The binder covered a mostly helical surface of a Fis family transcriptional regulator from Burkholderiaceae. This surface ran from a cluster of basic side chains, along a largely hydrophobic helix face, into the loop that follows.

Target sequence: MLHLKALVALDALYRGNGTSELLTVLGQNLIVSETLCGAGYVKEGLKAVREGHAALVRVDLEAKEKNQWQAAGRDYECLRDALQVYGTQLGAAPRAEVRKAQIAMVEVLTRHLKPEATQKQAA

Starting binder, a 79-residue minibinder: DEDEEDLKRLVKIAKKIFSAFKKLIKENPSNSSISKEYKQSLTYIFQQLLDLYIEFKDDDSPEIIEFIDILKKIQKLIN

In the binder's first helix, Asp6, Arg9 and Leu10 surrounded target Ile103, while Ile13 and Lys16 lay farther along the same face. Its second helix stretched from Tyr38, against the target loop, to Glu55 and Phe56, beside target Arg95 and Arg99. All structures and effects described here were computed by prediction, not measured. Each variant was built on and compared with the reference, the best design up to that point.

With S41K+I45V, in the binder's second helix, binding was expected to decrease relative to the reference. Lys41 rested on target Leu113, which serine had only grazed, and binder Asp51 gained a salt bridge to target Lys5. The shorter Val45 kept target Leu109 and Leu113 but lost Thr110. The cost could not be assigned to either change alone.

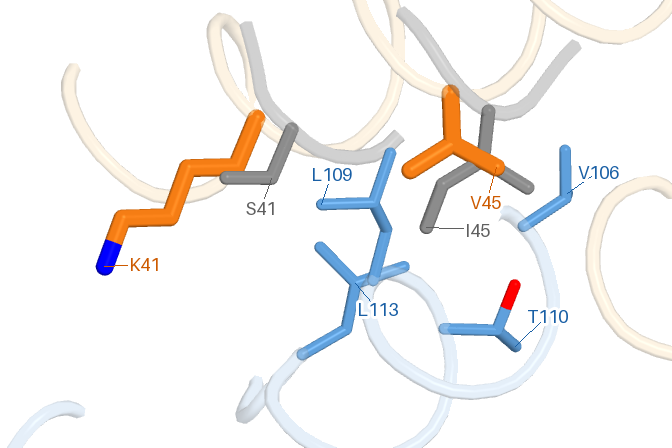
I45V+S41K is shown near target Val106, Leu109, Thr110 and Leu113, with old side chains gray, new ones orange and target residues blue. These views use one predicted model apiece and draw its polar contacts as dashes; a bond that most other predictions lack is treated as absent in the text.

For I34H+L42F, the predicted outcome was a large loss of affinity. Binder Ile34, in a loop, had made no lasting contact, whereas Leu42 had leaned on target Leu113. The variant could not be placed reliably on the target, so crowding by the larger phenylalanine remained only a possibility.

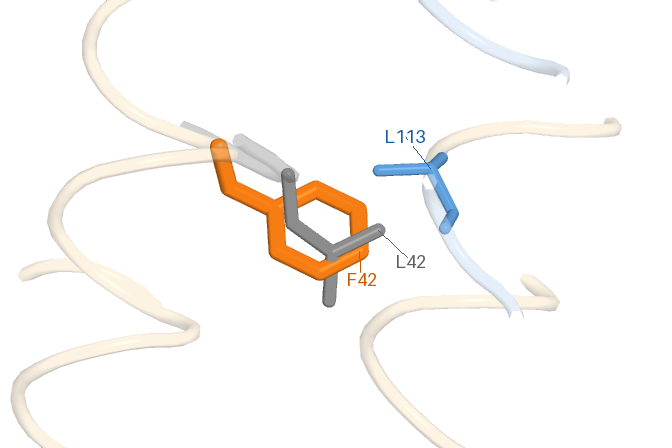
L42F is shown beside target Leu113.

Against the reference, D6P+E27D+E55F lost heavily on predicted affinity, and no dependable complex emerged. Proline may have distorted the first helix where Asp6 had met target Ile103, and phenylalanine could not reproduce the salt bridge from Glu55 to target Arg95. Binder Glu27 had lacked a regular partner on the target.

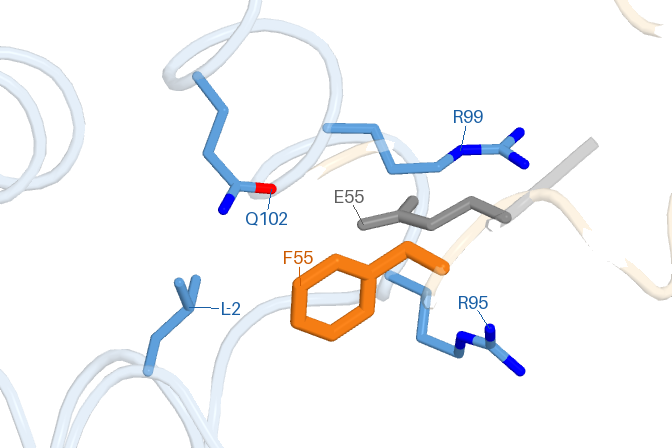
E55F is shown with target Leu2, Arg95, Arg99 and Gln102.

For L10F+I17V+E55A, the modelled binding verdict was strongly unfavorable. The changes added bulk where Leu10 had met target Ile103, shortened a residue at the fringe of target Thr110 and Leu113, and again removed the charge facing target Arg95. The binding mode was uncertain, leaving their contributions unresolved.

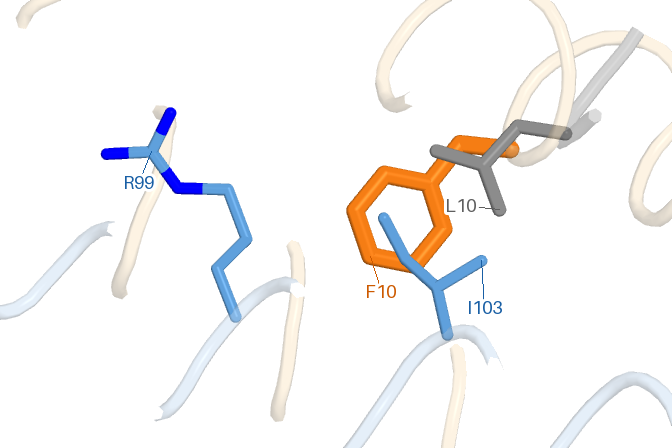
L10F is shown with target Arg99 and Ile103.

With R9S+Q48E, binding was expected to weaken. Arg9 had lain against target Ile103 and formed a salt bridge with Glu107, whereas Ser9 offered only a hydrogen bond to that glutamate. Glu48 stayed on target Met105 and Val106, a nonpolar setting probably ill suited to a charge. A salt bridge from binder Asp51 to target Lys5 appeared but evidently did not compensate.

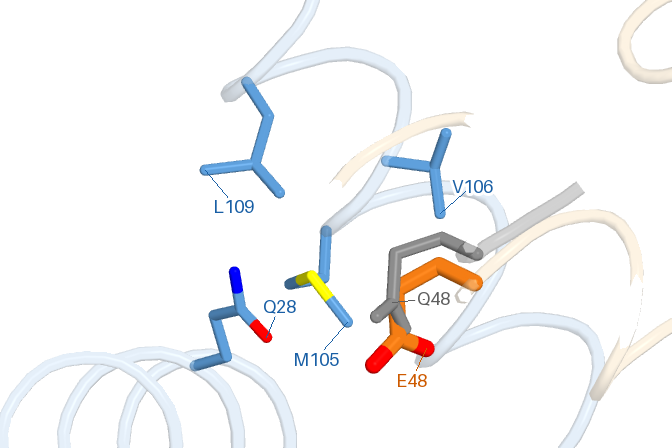
Q48E is shown with target Gln28, Met105, Val106 and Leu109.

The predicted outcome of I13K+I34H+L49F was a steep loss of affinity, with no credible bound arrangement. Ile13 had sat against target Val106 and Glu107, and Leu49 had just reached Val106. A charge and a bulky ring near that valine might both have been disruptive, although the accompanying loop change could not be excluded.

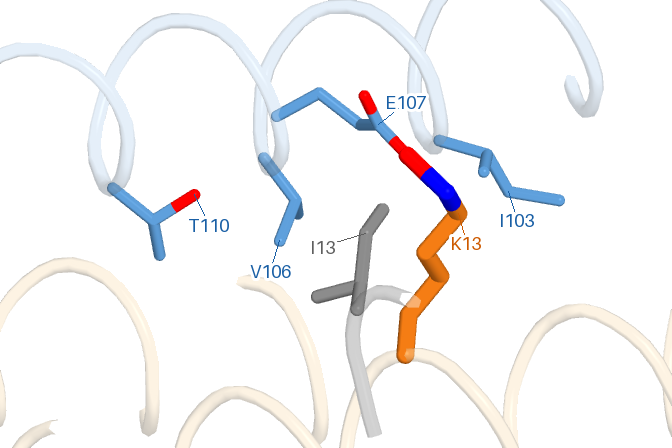
I13K is shown with target Ile103, Val106, Glu107 and Thr110.

Compared with the reference, D6Q+S41W lost on predicted affinity. Gln6 kept target Ile103 and added packing and a hydrogen bond with Arg99. Trp41 covered target Leu109 and Leu113, and binder Ile17 settled against target Thr110. These added contacts did not explain the decline, though removing an acid near the target's basic cluster may have mattered.

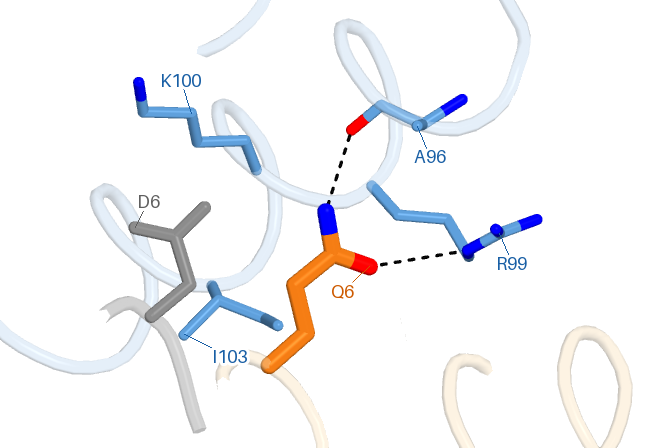
D6Q is shown with target Ala96, Arg99, Lys100 and Ile103.

The computed verdict on binding for I13T+I17V+Y38H was sharply unfavorable. Ile13 had covered target Val106, Ile17 had bordered the interface, and Tyr38 had spanned target Leu113, Lys114 and Pro115. Smaller or more polar replacements plausibly removed too much hydrophobic surface, but there was no trustworthy complex in which to check this.

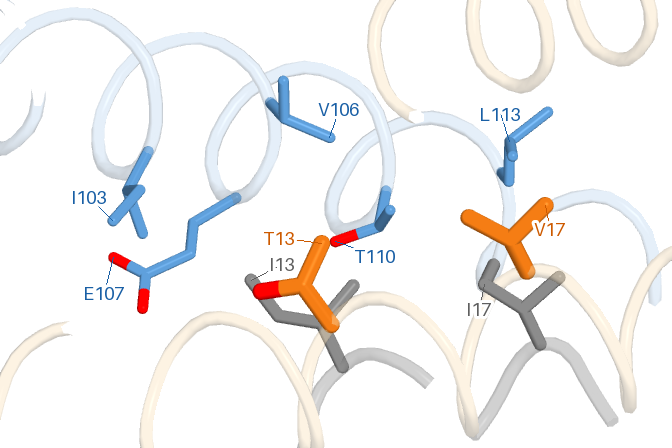
I13T+I17V is shown with target Ile103, Val106, Glu107, Thr110 and Leu113.

Once K16S+L42K was introduced, binding was expected to fall far below the reference. Serine was probably too short to reach target Thr110 as Lys16 had, and Lys42 put a charge where leucine had met target Leu113. The binder's placement became unreliable, and the starting design remained the reference.

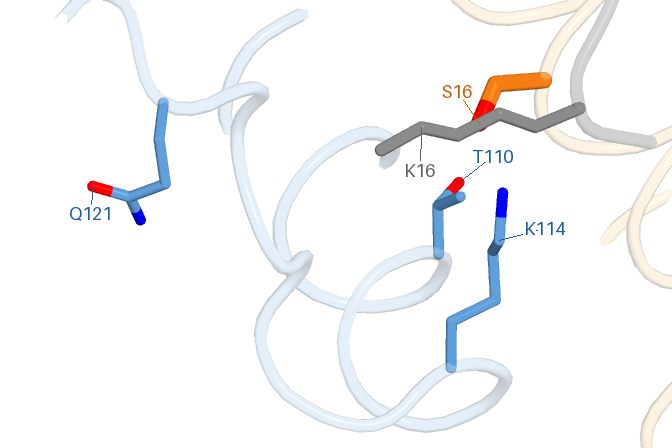
K16S is shown with target Thr110, Lys114 and Gln121.

For I45V+Q48H+I68K, the predicted outcome was a gain of affinity. His48 preserved the packing of glutamine on target Met105 and Val106 and also engaged target Gln28, including through a hydrogen bond. A flat ring with polar nitrogens seemed suited to this boundary between nonpolar and polar surface. Val45 retained Leu109 but lost Thr110 and Leu113 on the target, while position 68, in the binder's third helix, made no steady contact before or after. Since I45V had also occurred in a losing variant, Q48H was the likeliest contributor, although it was not isolated. All three changes entered the new reference.

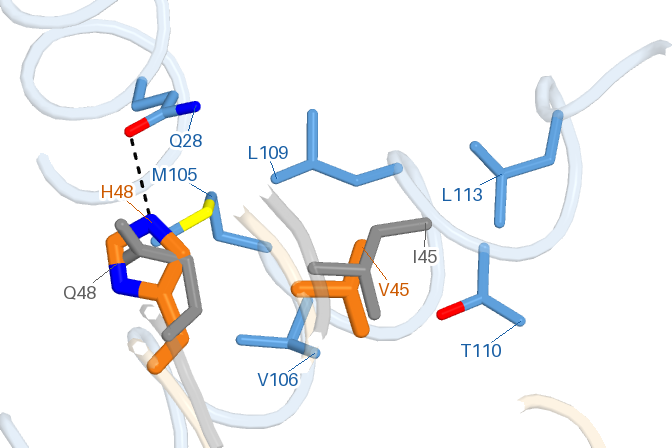
Q48H+I45V is shown with target Gln28, Met105, Val106, Leu109, Thr110 and Leu113.

Against this reference, L10A+L42D lost by a wide margin on predicted affinity, and its docking was indeterminate. The two leucines had contacted target Ile103 and Leu113, respectively. Truncating one and making the other acidic probably weakened hydrophobic packing at both places.

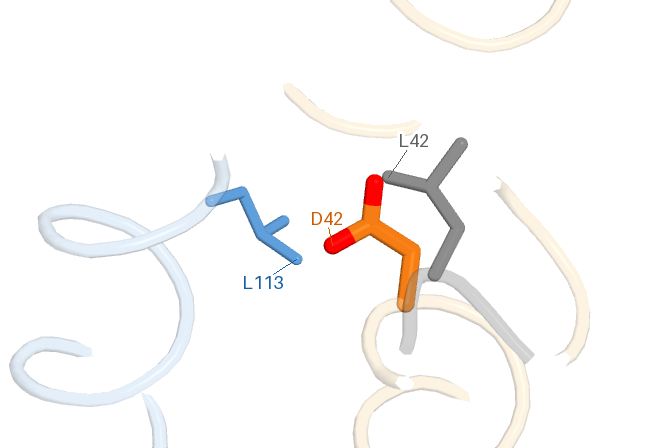
L42D, superimposed on the earlier design's pose, is shown beside target Leu113.

For L42Y+Y44H+L52V, the modelled binding verdict was strongly unfavorable. Along the binder's second helix, Leu42 had met target Leu113, Tyr44 had only brushed target Glu21, and Leu52 had rested on target Gln102. No convincing complex was obtained. A poor fit at either leucine position was plausible, but could not be separated from the effect of His44.

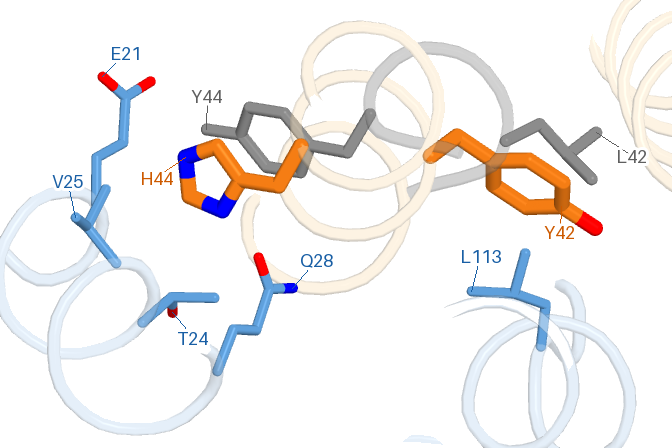
Y44H+L42Y is shown with target Glu21, Thr24, Val25, Gln28 and Leu113.

With N28G+Y44N, binding was expected to increase. In place of the marginal contact between Tyr44 and target Glu21, Asn44 formed a hydrogen bond to target Gln28, already the partner of binder His48. Binder position 28 stayed clear of the target, and Leu42 eased away from target Leu113. The compact amide probably suited this polar site, although an indirect effect of the glycine remained possible. Both changes were carried forward into the reference.

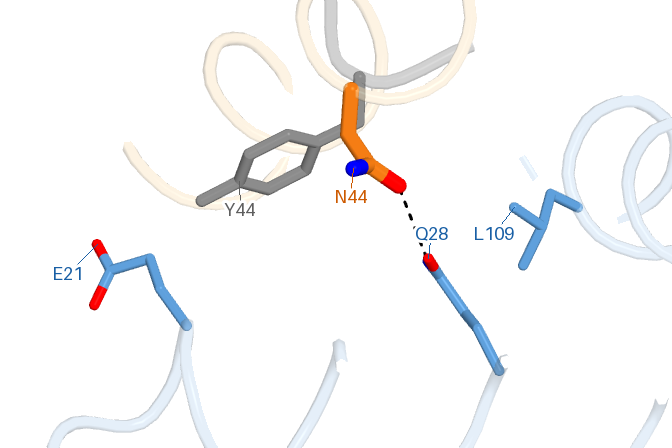
Y44N is shown with target Glu21, Gln28 and Leu109.

The predicted outcome of A20Y+Y38L+Q40K was essentially no change in affinity. Leu38 kept target Leu113 but gave up Lys114 and Pro115, while Tyr20 reached Leu113 and Pro115 from a previously unengaged position in the first helix. Lys40 lost the hydrogen bond that glutamine had made to target Glu21, and binder Ser41 and Val45 gained contact with target Leu113. Gains and losses apparently offset each other, and the changes were not retained.

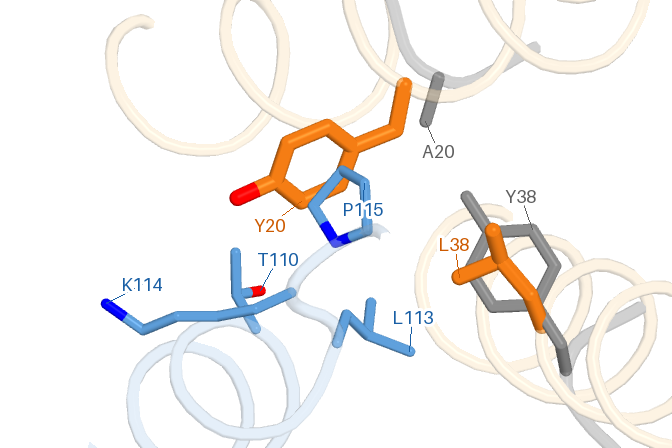
Y38L+A20Y is shown with target Thr110, Leu113, Lys114 and Pro115.

Against the reference, P29G+D51N+F56L roughly tied on predicted affinity. Leu56 lay against target Arg99 as phenylalanine had, suggesting that this contact did not require an aromatic ring. Binder positions 29 and 51 had no persistent target contact in either design. The reference was kept.

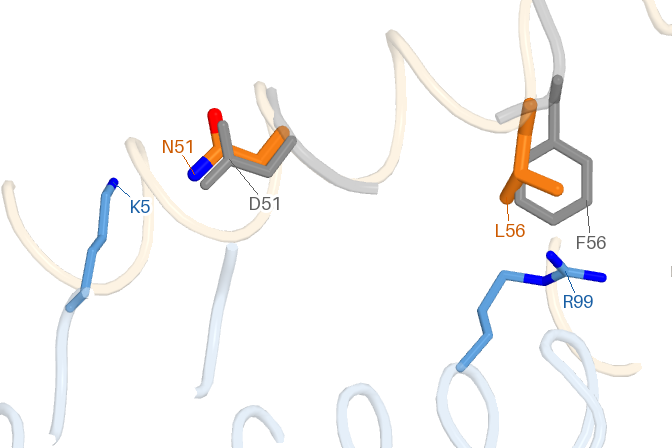
F56L+D51N is shown with target Lys5 and Arg99.

For L42E+L52N, the computed binding verdict was markedly unfavorable, with no well-defined complex. Asn52 replaced the nonpolar side chain that had rested on target Gln102. Leu42 had by then only skimmed target Leu113, so any harm from glutamate might have arisen within the binder's own helical packing.

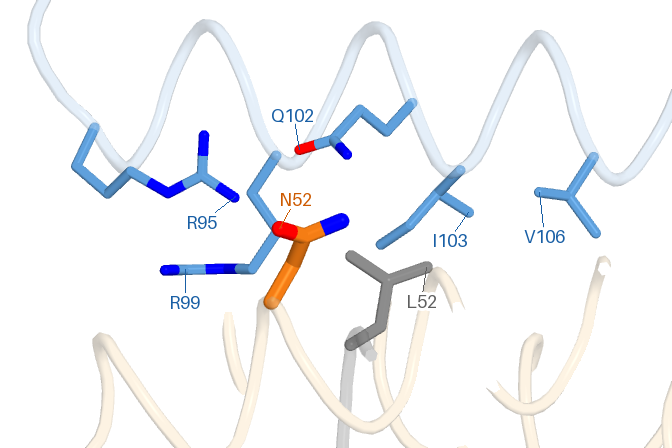
L52N, superimposed on the earlier design's pose, is shown with target Arg95, Arg99, Gln102, Ile103 and Val106.

The best design overall carried N28G+Y44N+I45V+Q48H+I68K. It was predicted to bind far better than the starting design, through a confidently modelled interface.

Final sequence: DEDEEDLKRLVKIAKKIFSAFKKLIKEGPSNSSISKEYKQSLTNVFQHLLDLYIEFKDDDSPEIIEFKDILKKIQKLIN

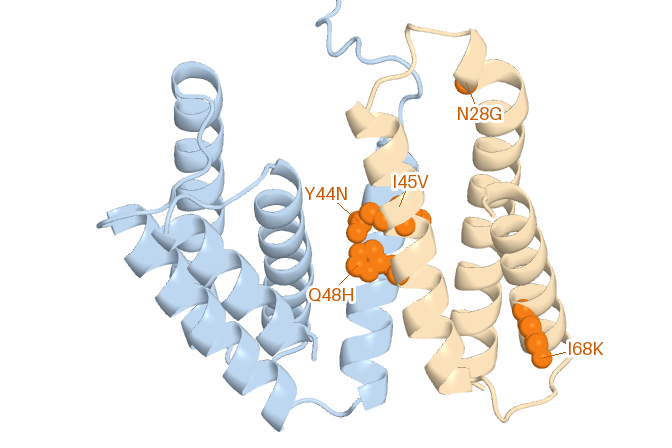
The final complex is shown with the target pale blue, the binder pale orange and side chains differing from the start as orange spheres.

Taken together, the predictions favored a binder matched to each part of the surface. Acidic binder residues Glu2, Asp3, Asp6 and Glu55 paired with the target's Arg95, Arg99 and Lys100 cluster, while binder Arg9 paired with target Glu107. Nonpolar binder residues Leu10, Ile13, Val45 and Leu52 covered the target helix from Gln102 to Leu109, and either phenylalanine or leucine served at binder position 56. Compact hydrogen-bonding side chains at binder positions 44 and 48, here asparagine and histidine, engaged target Gln28, a feature shared by both improvements. The target loop accepted a tyrosine from binder position 38 or, alongside other changes, position 20.

The predictions disfavored variants that removed the charges at binder positions 6, 9 or 55, placed an acid at 48, enlarged Ser41, or altered the size or polarity of Leu10, Ile13 or Leu52. Every variant replacing binder Leu42 with an aromatic or charged residue also fared far worse. Because changes always came in combination, these preferences remained inferences, and added contacts alone did not guarantee stronger predicted binding.